The target is the NTF2 fold immunity protein of a polymorphic toxin system component from Weeksellaceae.

Target sequence: MKKVIQIFILLFFTNTFCQTKSPELARARKFVEISLNNETLHNVIVKKTRNHLFDKRTIIGIAESALFQIYGKANIIKQKPYKTYRVNNFWLIEGSQKKNEIGGVFQIIIDDRTGEIKRMTHGK

Starting binder, a nanobody (VHH): QVQLVETGGGLVQAGGSLRLSCAASGRTFSNVIMAWFRQAPGTEREFVALINSDGDAYYADSVKGRFVISRDNDKNMAYLQMNSLKSEDTAIYYCGAGYFVIISPGHVYRGRFYWGQGTQVTVSS

A model of the two together, with the target as the first chain:
Amino acid sequence: MKKVIQIFILLFFTNTFCQTKSPELARARKFVEISLNNETLHNVIVKKTRNHLFDKRTIIGIAESALFQIYGKANIIKQKPYKTYRVNNFWLIEGSQKKNEIGGVFQIIIDDRTGEIKRMTHGK
Amino acid sequence: QVQLVETGGGLVQAGGSLRLSCAASGRTFSNVIMAWFRQAPGTEREFVALINSDGDAYYADSVKGRFVISRDNDKNMAYLQMNSLKSEDTAIYYCGAGYFVIISPGHVYRGRFYWGQGTQVTVSS
């Protein structure tokens, strides 16, 4: 009985620690879930795309291409290093705020199955 | 809405070249991201190339050095020059265009990506 109880406690402990997600990942998942919308079909139906059309470098390139147009290249580059999260079939990329800098940071959500930008925002 | 039409696909021998064109209509494209994707039978769709409005280009590793993306904003056209083609480049090639809309005050944007119906590229050995 004691040996079995210790095994259960250890399994629960390790399972709990392995499944405990960082507050940043939990926040990222919630933000992505709130931001998601269904879109009507466009000219191409992309079905059964499972995962990962883009590596991290390419997804950052897509993000920058959109962010530079709207928020200015210098403003976005100063927010490096970017924070990048994988949430299901989506990428969340955020800017970093450095000490002694004013203004907010960008946030962008990209669908990894299509390359579509689902949301793009920038704090003040 | 936006319509995208790909042209320039066809049959070509390995080592050959093709130039794909993407004509976009319905909106001005001065601030649009243009991209090419491809999908072979039995595979997932794959990113090929992307070009922003400033002309900065990004490529998948599998095509880097062989493919060149370009755009002509005055004609609302994007192009994919494909050189040194290999049998593994055989696929349907889709053009994509990305737009941004303001969702709310305070700089919240939503992007929309439109896709063409694709053009077949077949590389024979």

Every structure and every effect on binding described here is computed from models, and none has been tested in the laboratory.

## Step 1: Ile33Arg/Tyr109Phe

Counting residues sequentially along the chain, Ile33 sits in CDR1 and Tyr109 in the long CDR3 loop. The first mutation swaps a greasy side chain for a long, positively charged one; the second removes only the hydroxyl of tyrosine. The starting design has no reliable modelled placement on the target, so the contacts of the old residues cannot be stated.

With Ile33Arg/Tyr109Phe applied, binding to the target is predicted to be reduced, and the starting design remains the best design so far. The mutant has no dependable placement either, so the contacts offer no explanation, and the two mutations cannot be told apart.

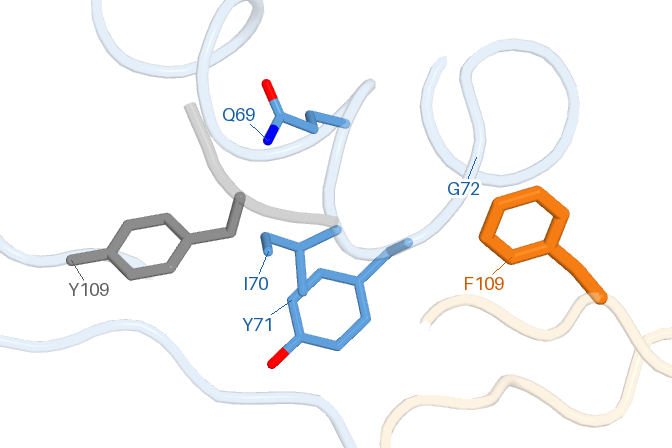
Tyr109Phe in close-up, with the old side chain in gray, the new one in orange and target residues Gln69, Ile70, Tyr71 and Gly72 in blue; the old binder is laid onto the new pose. Each close-up shows one of several predicted models, with close polar atoms joined by dashes; the text counts only contacts that most of the models share.

## Step 2: Phe100Ile

Phe100 lies in the first half of CDR3. The mutation trades a flat aromatic ring for a smaller, branched aliphatic side chain, keeping the position hydrophobic. What Phe100 touches is still unknown.

Against the target, Phe100Ile makes for a binder predicted to be about unchanged, and it is not carried forward. The model still commits to no clear placement, so nothing can be said about how the isoleucine is received.

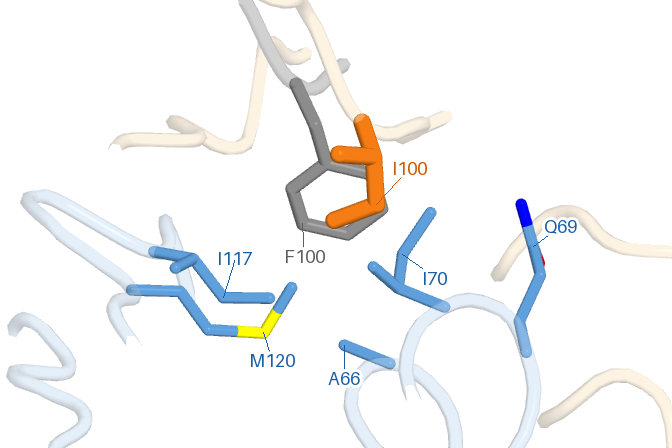
Phe100Ile in close-up, with target residues Ala66, Gln69, Ile70, Ile117 and Met120.

## Step 3: Phe100Leu/Arg110Tyr

Both positions are in CDR3. Leucine is another aliphatic replacement for Phe100, while Arg110Tyr exchanges a positive charge for an aromatic ring with a hydroxyl. The old contacts remain undefined.

When you put Phe100Leu/Arg110Tyr into the binder, predicted affinity for the target falls, and the starting design is kept. Without a trustworthy placement, the loss cannot be assigned to either mutation.

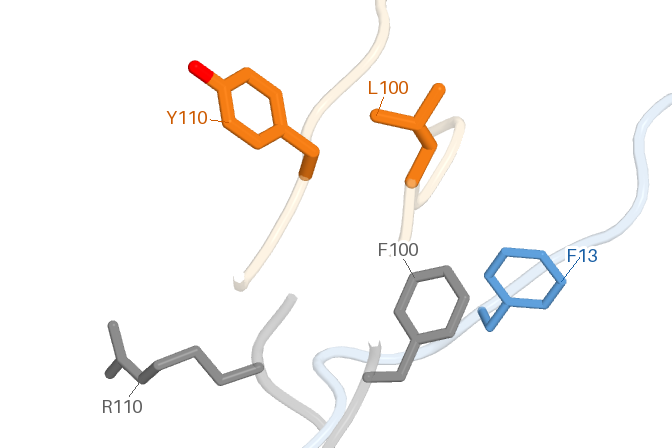
Phe100Leu/Arg110Tyr in close-up near target residue Phe13, with the old binder laid onto the new pose.

## Step 4: His107Gly/Phe113Ile

His107 and Phe113 are in the second half of CDR3. Glycine removes the imidazole side chain altogether, and isoleucine replaces an aromatic ring with a more compact aliphatic group. Neither old residue has a known contact.

Following His107Gly/Phe113Ile, this binder is predicted to bind the target more strongly, and it becomes the best design so far, carrying both mutations. Contacts can now be read from the model: the backbone of Gly107 hydrogen-bonds to the target's Tyr71, and Ile113 rests against the target's Glu116. Both new residues are smaller than the old ones, so relief of crowding is a possible reason, but this step does not show which mutation matters more.

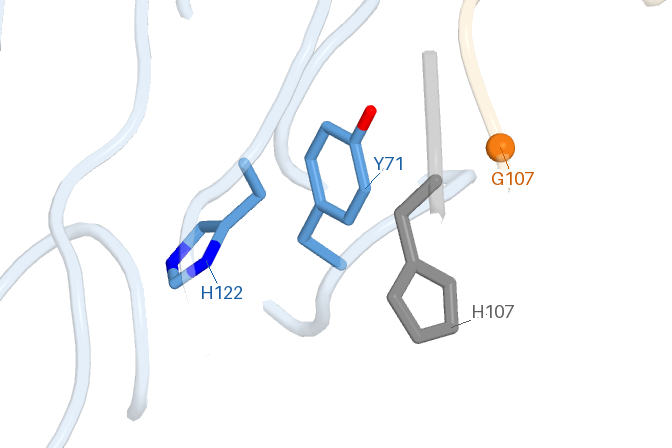
His107Gly in close-up, with target residues Tyr71 and His122.

## Step 5: Arg110Glu

In the best design so far, the side chain of Arg110, in CDR3, hydrogen-bonds to the backbone of the target's Lys118 and also lies against that residue. The mutation reverses its charge.

With Arg110Glu applied, binding to the target is predicted to be roughly maintained, and Arg110 stays. Glu110 forms a salt bridge with the target's Arg119. Nearby, the binder's Ile103 gains contact with Arg119 while Val108 loses its own. The new attraction between opposite charges probably offsets what the arginine gave up.

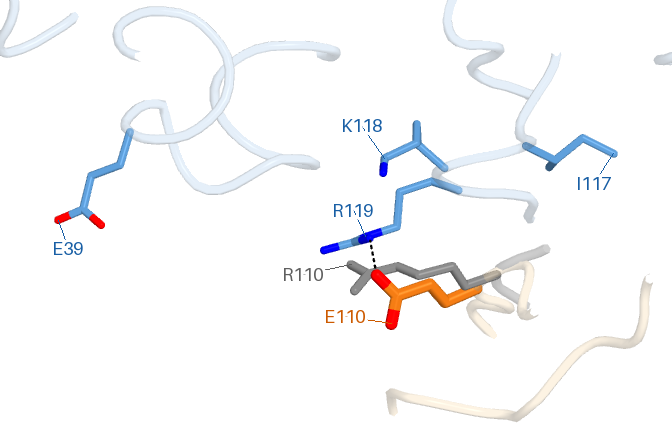
Arg110Glu in close-up, with target residues Glu39, Ile117, Lys118 and Arg119.

## Step 6: Gly111His

Gly111, also in CDR3, pairs with the target's Ile117 through a hydrogen bond between the two backbones. Histidine adds a sizeable polar ring at a position that had no side chain.

Against the target, Gly111His makes for what is predicted to be a worse binder, so Gly111 is retained. The backbone pairing survives, and His111 adds contacts with Glu116 and Ile117, including a side-chain hydrogen bond to the backbone of Ile117. The binder's Ser53 also gains a hydrogen bond to Gln69, but Tyr109 loses its contact with the target's Tyr71. More contacts do not mean better predicted binding here; the added bulk may disturb its neighbors.

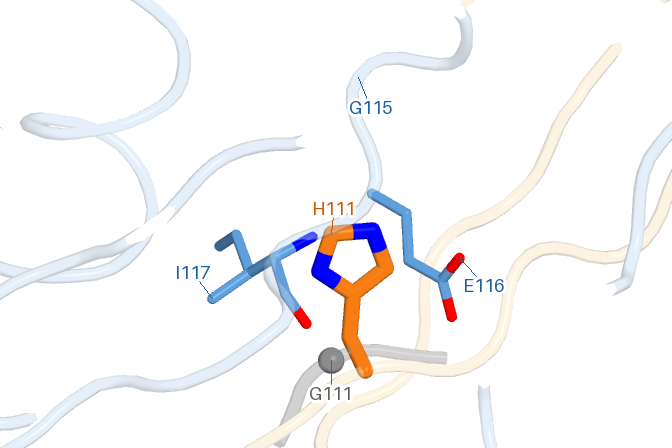
Gly111His in close-up, with target residues Gly115, Glu116 and Ile117.

## Step 7: Phe100Ile

This mutation returns, now in a binder that has a defined placement. Phe100 lies against the target's Ala66, Ile117 and Met120, a hydrophobic setting.

When you put Phe100Ile into the binder, affinity for the target is predicted to rise, and the mutation joins the best design so far. Ile100 keeps Ala66 and exchanges Ile117 and Met120 for Ile70. The binder's Asn31 gains contact with Gln69, while Gly107 loses its backbone hydrogen bond to Tyr71. The contacts do not plainly account for the gain, though a smaller hydrophobic side chain may fit this surface better.

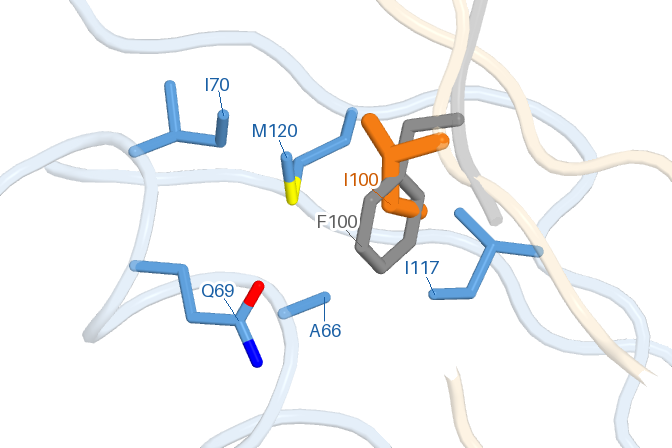
Phe100Ile in close-up, with target residues Ala66, Gln69, Ile70, Ile117 and Met120.

## Step 8: Tyr58His/Tyr109Trp

Tyr58, in CDR2, covers the target's Thr58 and Gly61. Tyr109, in CDR3, packs against Ile70, Tyr71 and Met120, and its backbone hydrogen-bonds with that of Met120. One mutation brings a smaller, more polar ring, the other a larger aromatic one.

Following Tyr58His/Tyr109Trp, this binder is predicted to bind the target far more weakly, and both tyrosines stay. His58 now meets Arg57 and Thr58 rather than Gly61. Trp109 keeps its backbone bond, Ile70 and Met120, but loses Tyr71. The whole binder also shifts on the target, so the large loss cannot be pinned on either residue.

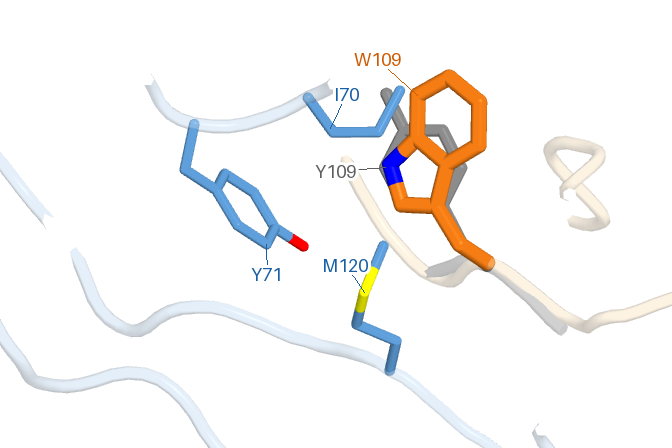
Tyr109Trp in close-up, with target residues Ile70, Tyr71 and Met120.

## Step 9: Ile113Phe

Ile113 packs against the target's Thr114 and Glu116. This mutation restores the starting design's phenylalanine while leaving the other accumulated changes in place.

With Ile113Phe applied, binding to the target is predicted to be greatly reduced, and Ile113 is kept. Phe113 makes only slight contact with Gly115 and Glu116, and a new hydrogen bond from the Arg110 side chain to the backbone of Lys118 does not make up for it. Since both side chains are hydrophobic, the larger size of phenylalanine is the likelier problem.

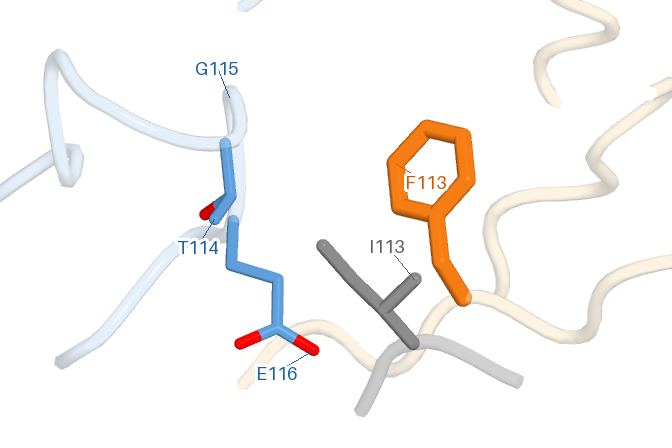
Ile113Phe in close-up, with target residues Thr114, Gly115 and Glu116.

## Step 10: Gly98Met

Gly98, near the start of CDR3, has no lasting contact with the target. Methionine gives the position a long, flexible hydrophobic side chain.

Against the target, Gly98Met makes for what is predicted to be a better binder, and it is carried forward. Met98 reaches Glu116 and Ile117. The likely benefit is added hydrophobic contact, especially with Ile117, where glycine offered none.

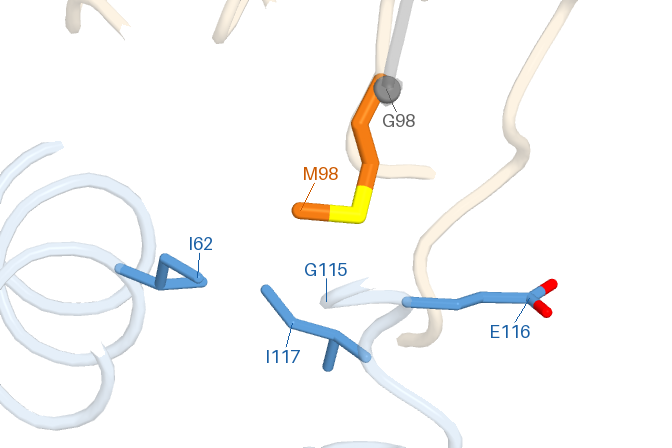
Gly98Met in close-up, with target residues Ile62, Gly115, Glu116 and Ile117.

## Step 11: Tyr58Arg

Tyr58 in CDR2 still packs on the target's Thr58 and Gly61. Here it alone is changed, from an aromatic side chain to a positively charged one.

When you put Tyr58Arg into the binder, affinity for the target is predicted to fall, and Tyr58 remains. Arg58 forms a salt bridge with Glu64, the binder's Glu44 meets Leu53, and Arg110 meets Lys118. In exchange, Asn31 loses Gln69, and Asn52 loses both its hydrogen bond to Ser65 and its packing there. The salt bridge apparently does not repay the contacts lost around it.

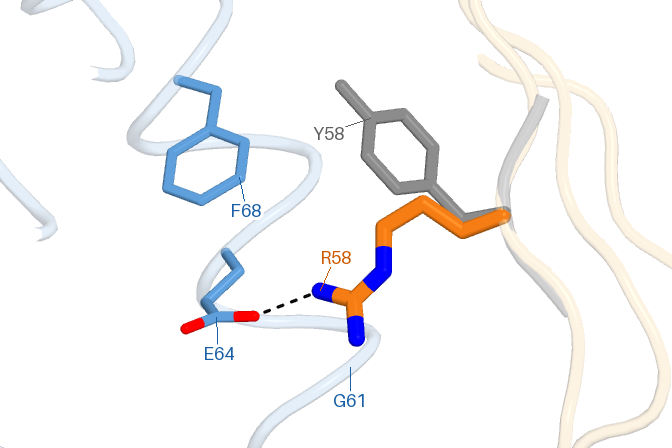
Tyr58Arg in close-up, with target residues Gly61, Glu64 and Phe68; the old binder is laid onto the new pose.

## Step 12: Asp54Phe/Asp56Lys

Asp54 and Asp56 are both in CDR2, and neither holds a steady contact with the target. The first becomes a hydrophobic aromatic residue, and the second switches from negative to positive.

Following Asp54Phe/Asp56Lys, this binder is predicted to bind the target about as strongly as before, and neither mutation is adopted. Phe54 finds the target's Phe68, whereas Lys56 finds no steady partner. Arg110 now lies near Lys118, a pairing of like charges that may cancel some of the benefit.

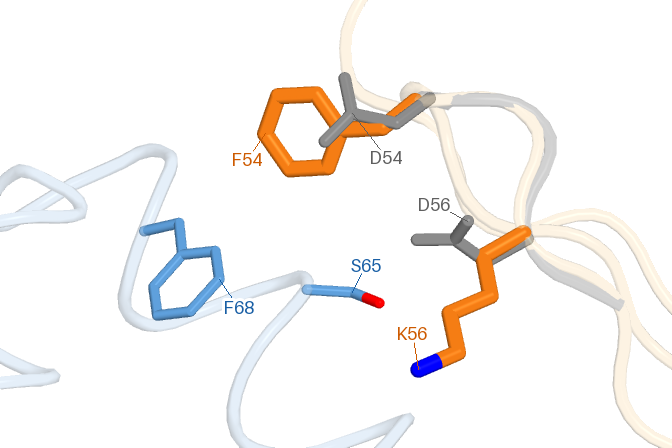
Asp54Phe/Asp56Lys in close-up, with target residues Ser65 and Phe68.

## Step 13: Ser53Pro

Ser53, in CDR2, has no steady contact in the best design so far. Proline removes its hydroxyl and makes the backbone more rigid.

With Ser53Pro applied, binding to the target is predicted to be much the same, and Ser53 stays. Pro53 only grazes Ser65. Around it, Leu50 gains contact with the target's Thr58, and the Asn52 side chain exchanges its hydrogen bond to Ser65 for one to the backbone of Gly61. These changes seem to balance out.

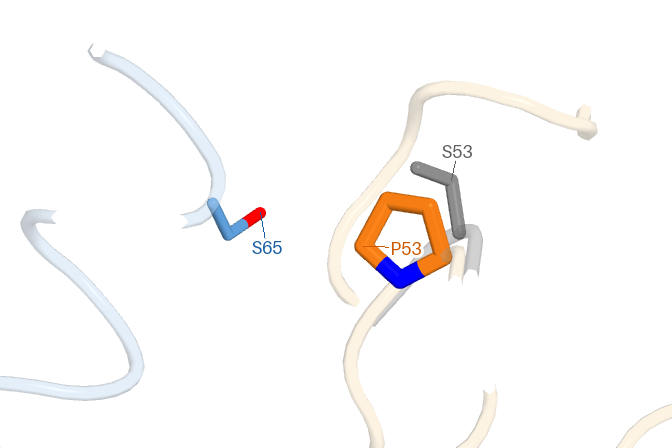
Ser53Pro in close-up, with target residue Ser65.

## Step 14: Ile103Val

Ile103, in CDR3, has no steady contact with the target. Valine is also a branched aliphatic residue, one carbon smaller.

Against the target, Ile103Val makes for a binder predicted to be essentially unchanged, and Ile103 is retained. Val103 has no steady contact either, which fits the small effect.

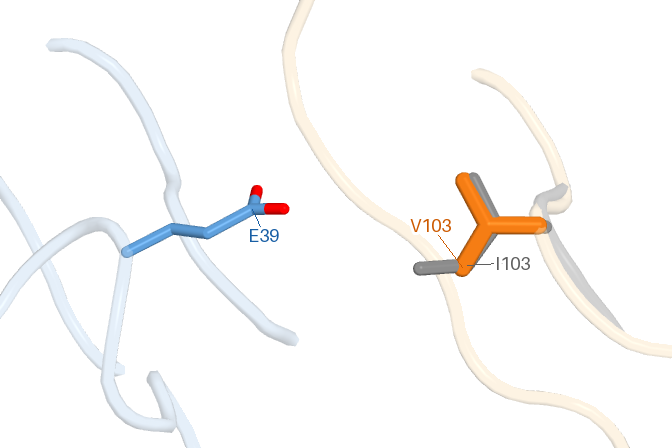
Ile103Val in close-up, with target residue Glu39.

## Step 15: Asp54Phe/Ile103Val

Two mutations already seen are now combined, with Asp56 left as it is. Neither Asp54 nor Ile103 has a steady contact with the target.

When you put Asp54Phe/Ile103Val into the binder, affinity for the target is predicted to hold about level, and neither mutation is kept. Phe54 again packs on Phe68, and Val103 again touches nothing steadily. The extra aromatic contact appears to add little, even without Lys56.

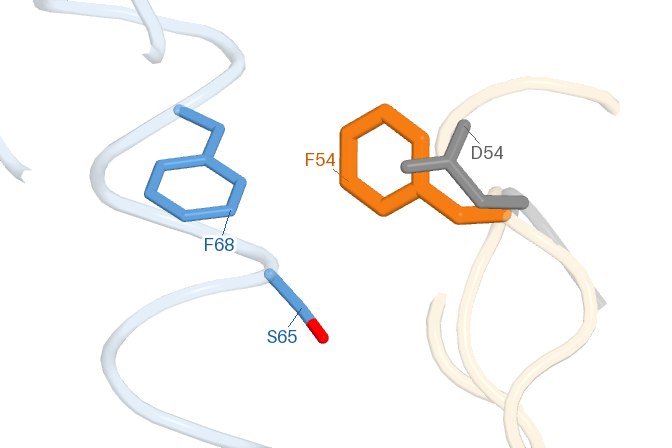
Asp54Phe in close-up, with target residues Ser65 and Phe68.

## The final design

The best design overall is the one reached at step 10. It carries Gly98Met, Phe100Ile, His107Gly and Phe113Ile, and is predicted to bind far more strongly than the starting design, through an interface the model now places with confidence.

Final binder sequence: QVQLVETGGGLVQAGGSLRLSCAASGRTFSNVIMAWFRQAPGTEREFVALINSDGDAYYADSVKGRFVISRDNDKNMAYLQMNSLKSEDTAIYYCGAMYIVIISPGGVYRGRIYWGQGTQVTVSS

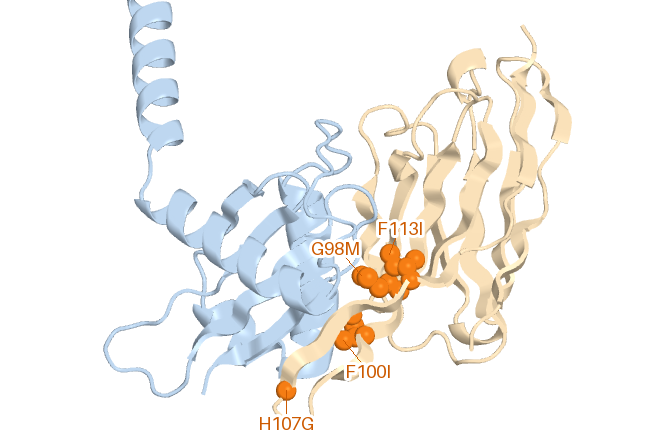
The whole final complex, with the target in pale blue, the binder in pale orange and the side chains that differ from the start shown as orange spheres.

## What this target wants from a binder

The predictions favor a CDR3 that carries most of the interface with fitted hydrophobic side chains and backbone pairing. Position 98 gains from methionine, which reaches Glu116 and Ile117. Position 100 favors isoleucine against Ala66 and Ile70, although that benefit appears only once the binder has a defined placement. Position 113 favors isoleucine beside Thr114 and Glu116, and returning to phenylalanine is costly.

Glycine suits position 111, where the backbone pairs with Ile117 and a histidine is predicted to hurt. Glycine at 107 arrives together with Ile113, so its own value is uncertain. Tyr109 packs on Ile70, Tyr71 and Met120 and looks worth keeping, but its replacements were tried only alongside other mutations. The same doubt applies to Ile33, which packs on Ser65.

In CDR2, tyrosine is favored at position 58, over Thr58 and Gly61: arginine alone weakens predicted binding, and histidine does so in company with Trp109. Asn52 supports this region through Ser65.

Other positions look tolerant. Position 110 accepts arginine or glutamate at similar predicted strength, beside the target's Lys118 and Arg119, and the changes tried at 53, 54, 56 and 103 bring no clear gain. What the predictions advise against is bulk at 111 or 113, and giving up Tyr58's packing for a new charge pair.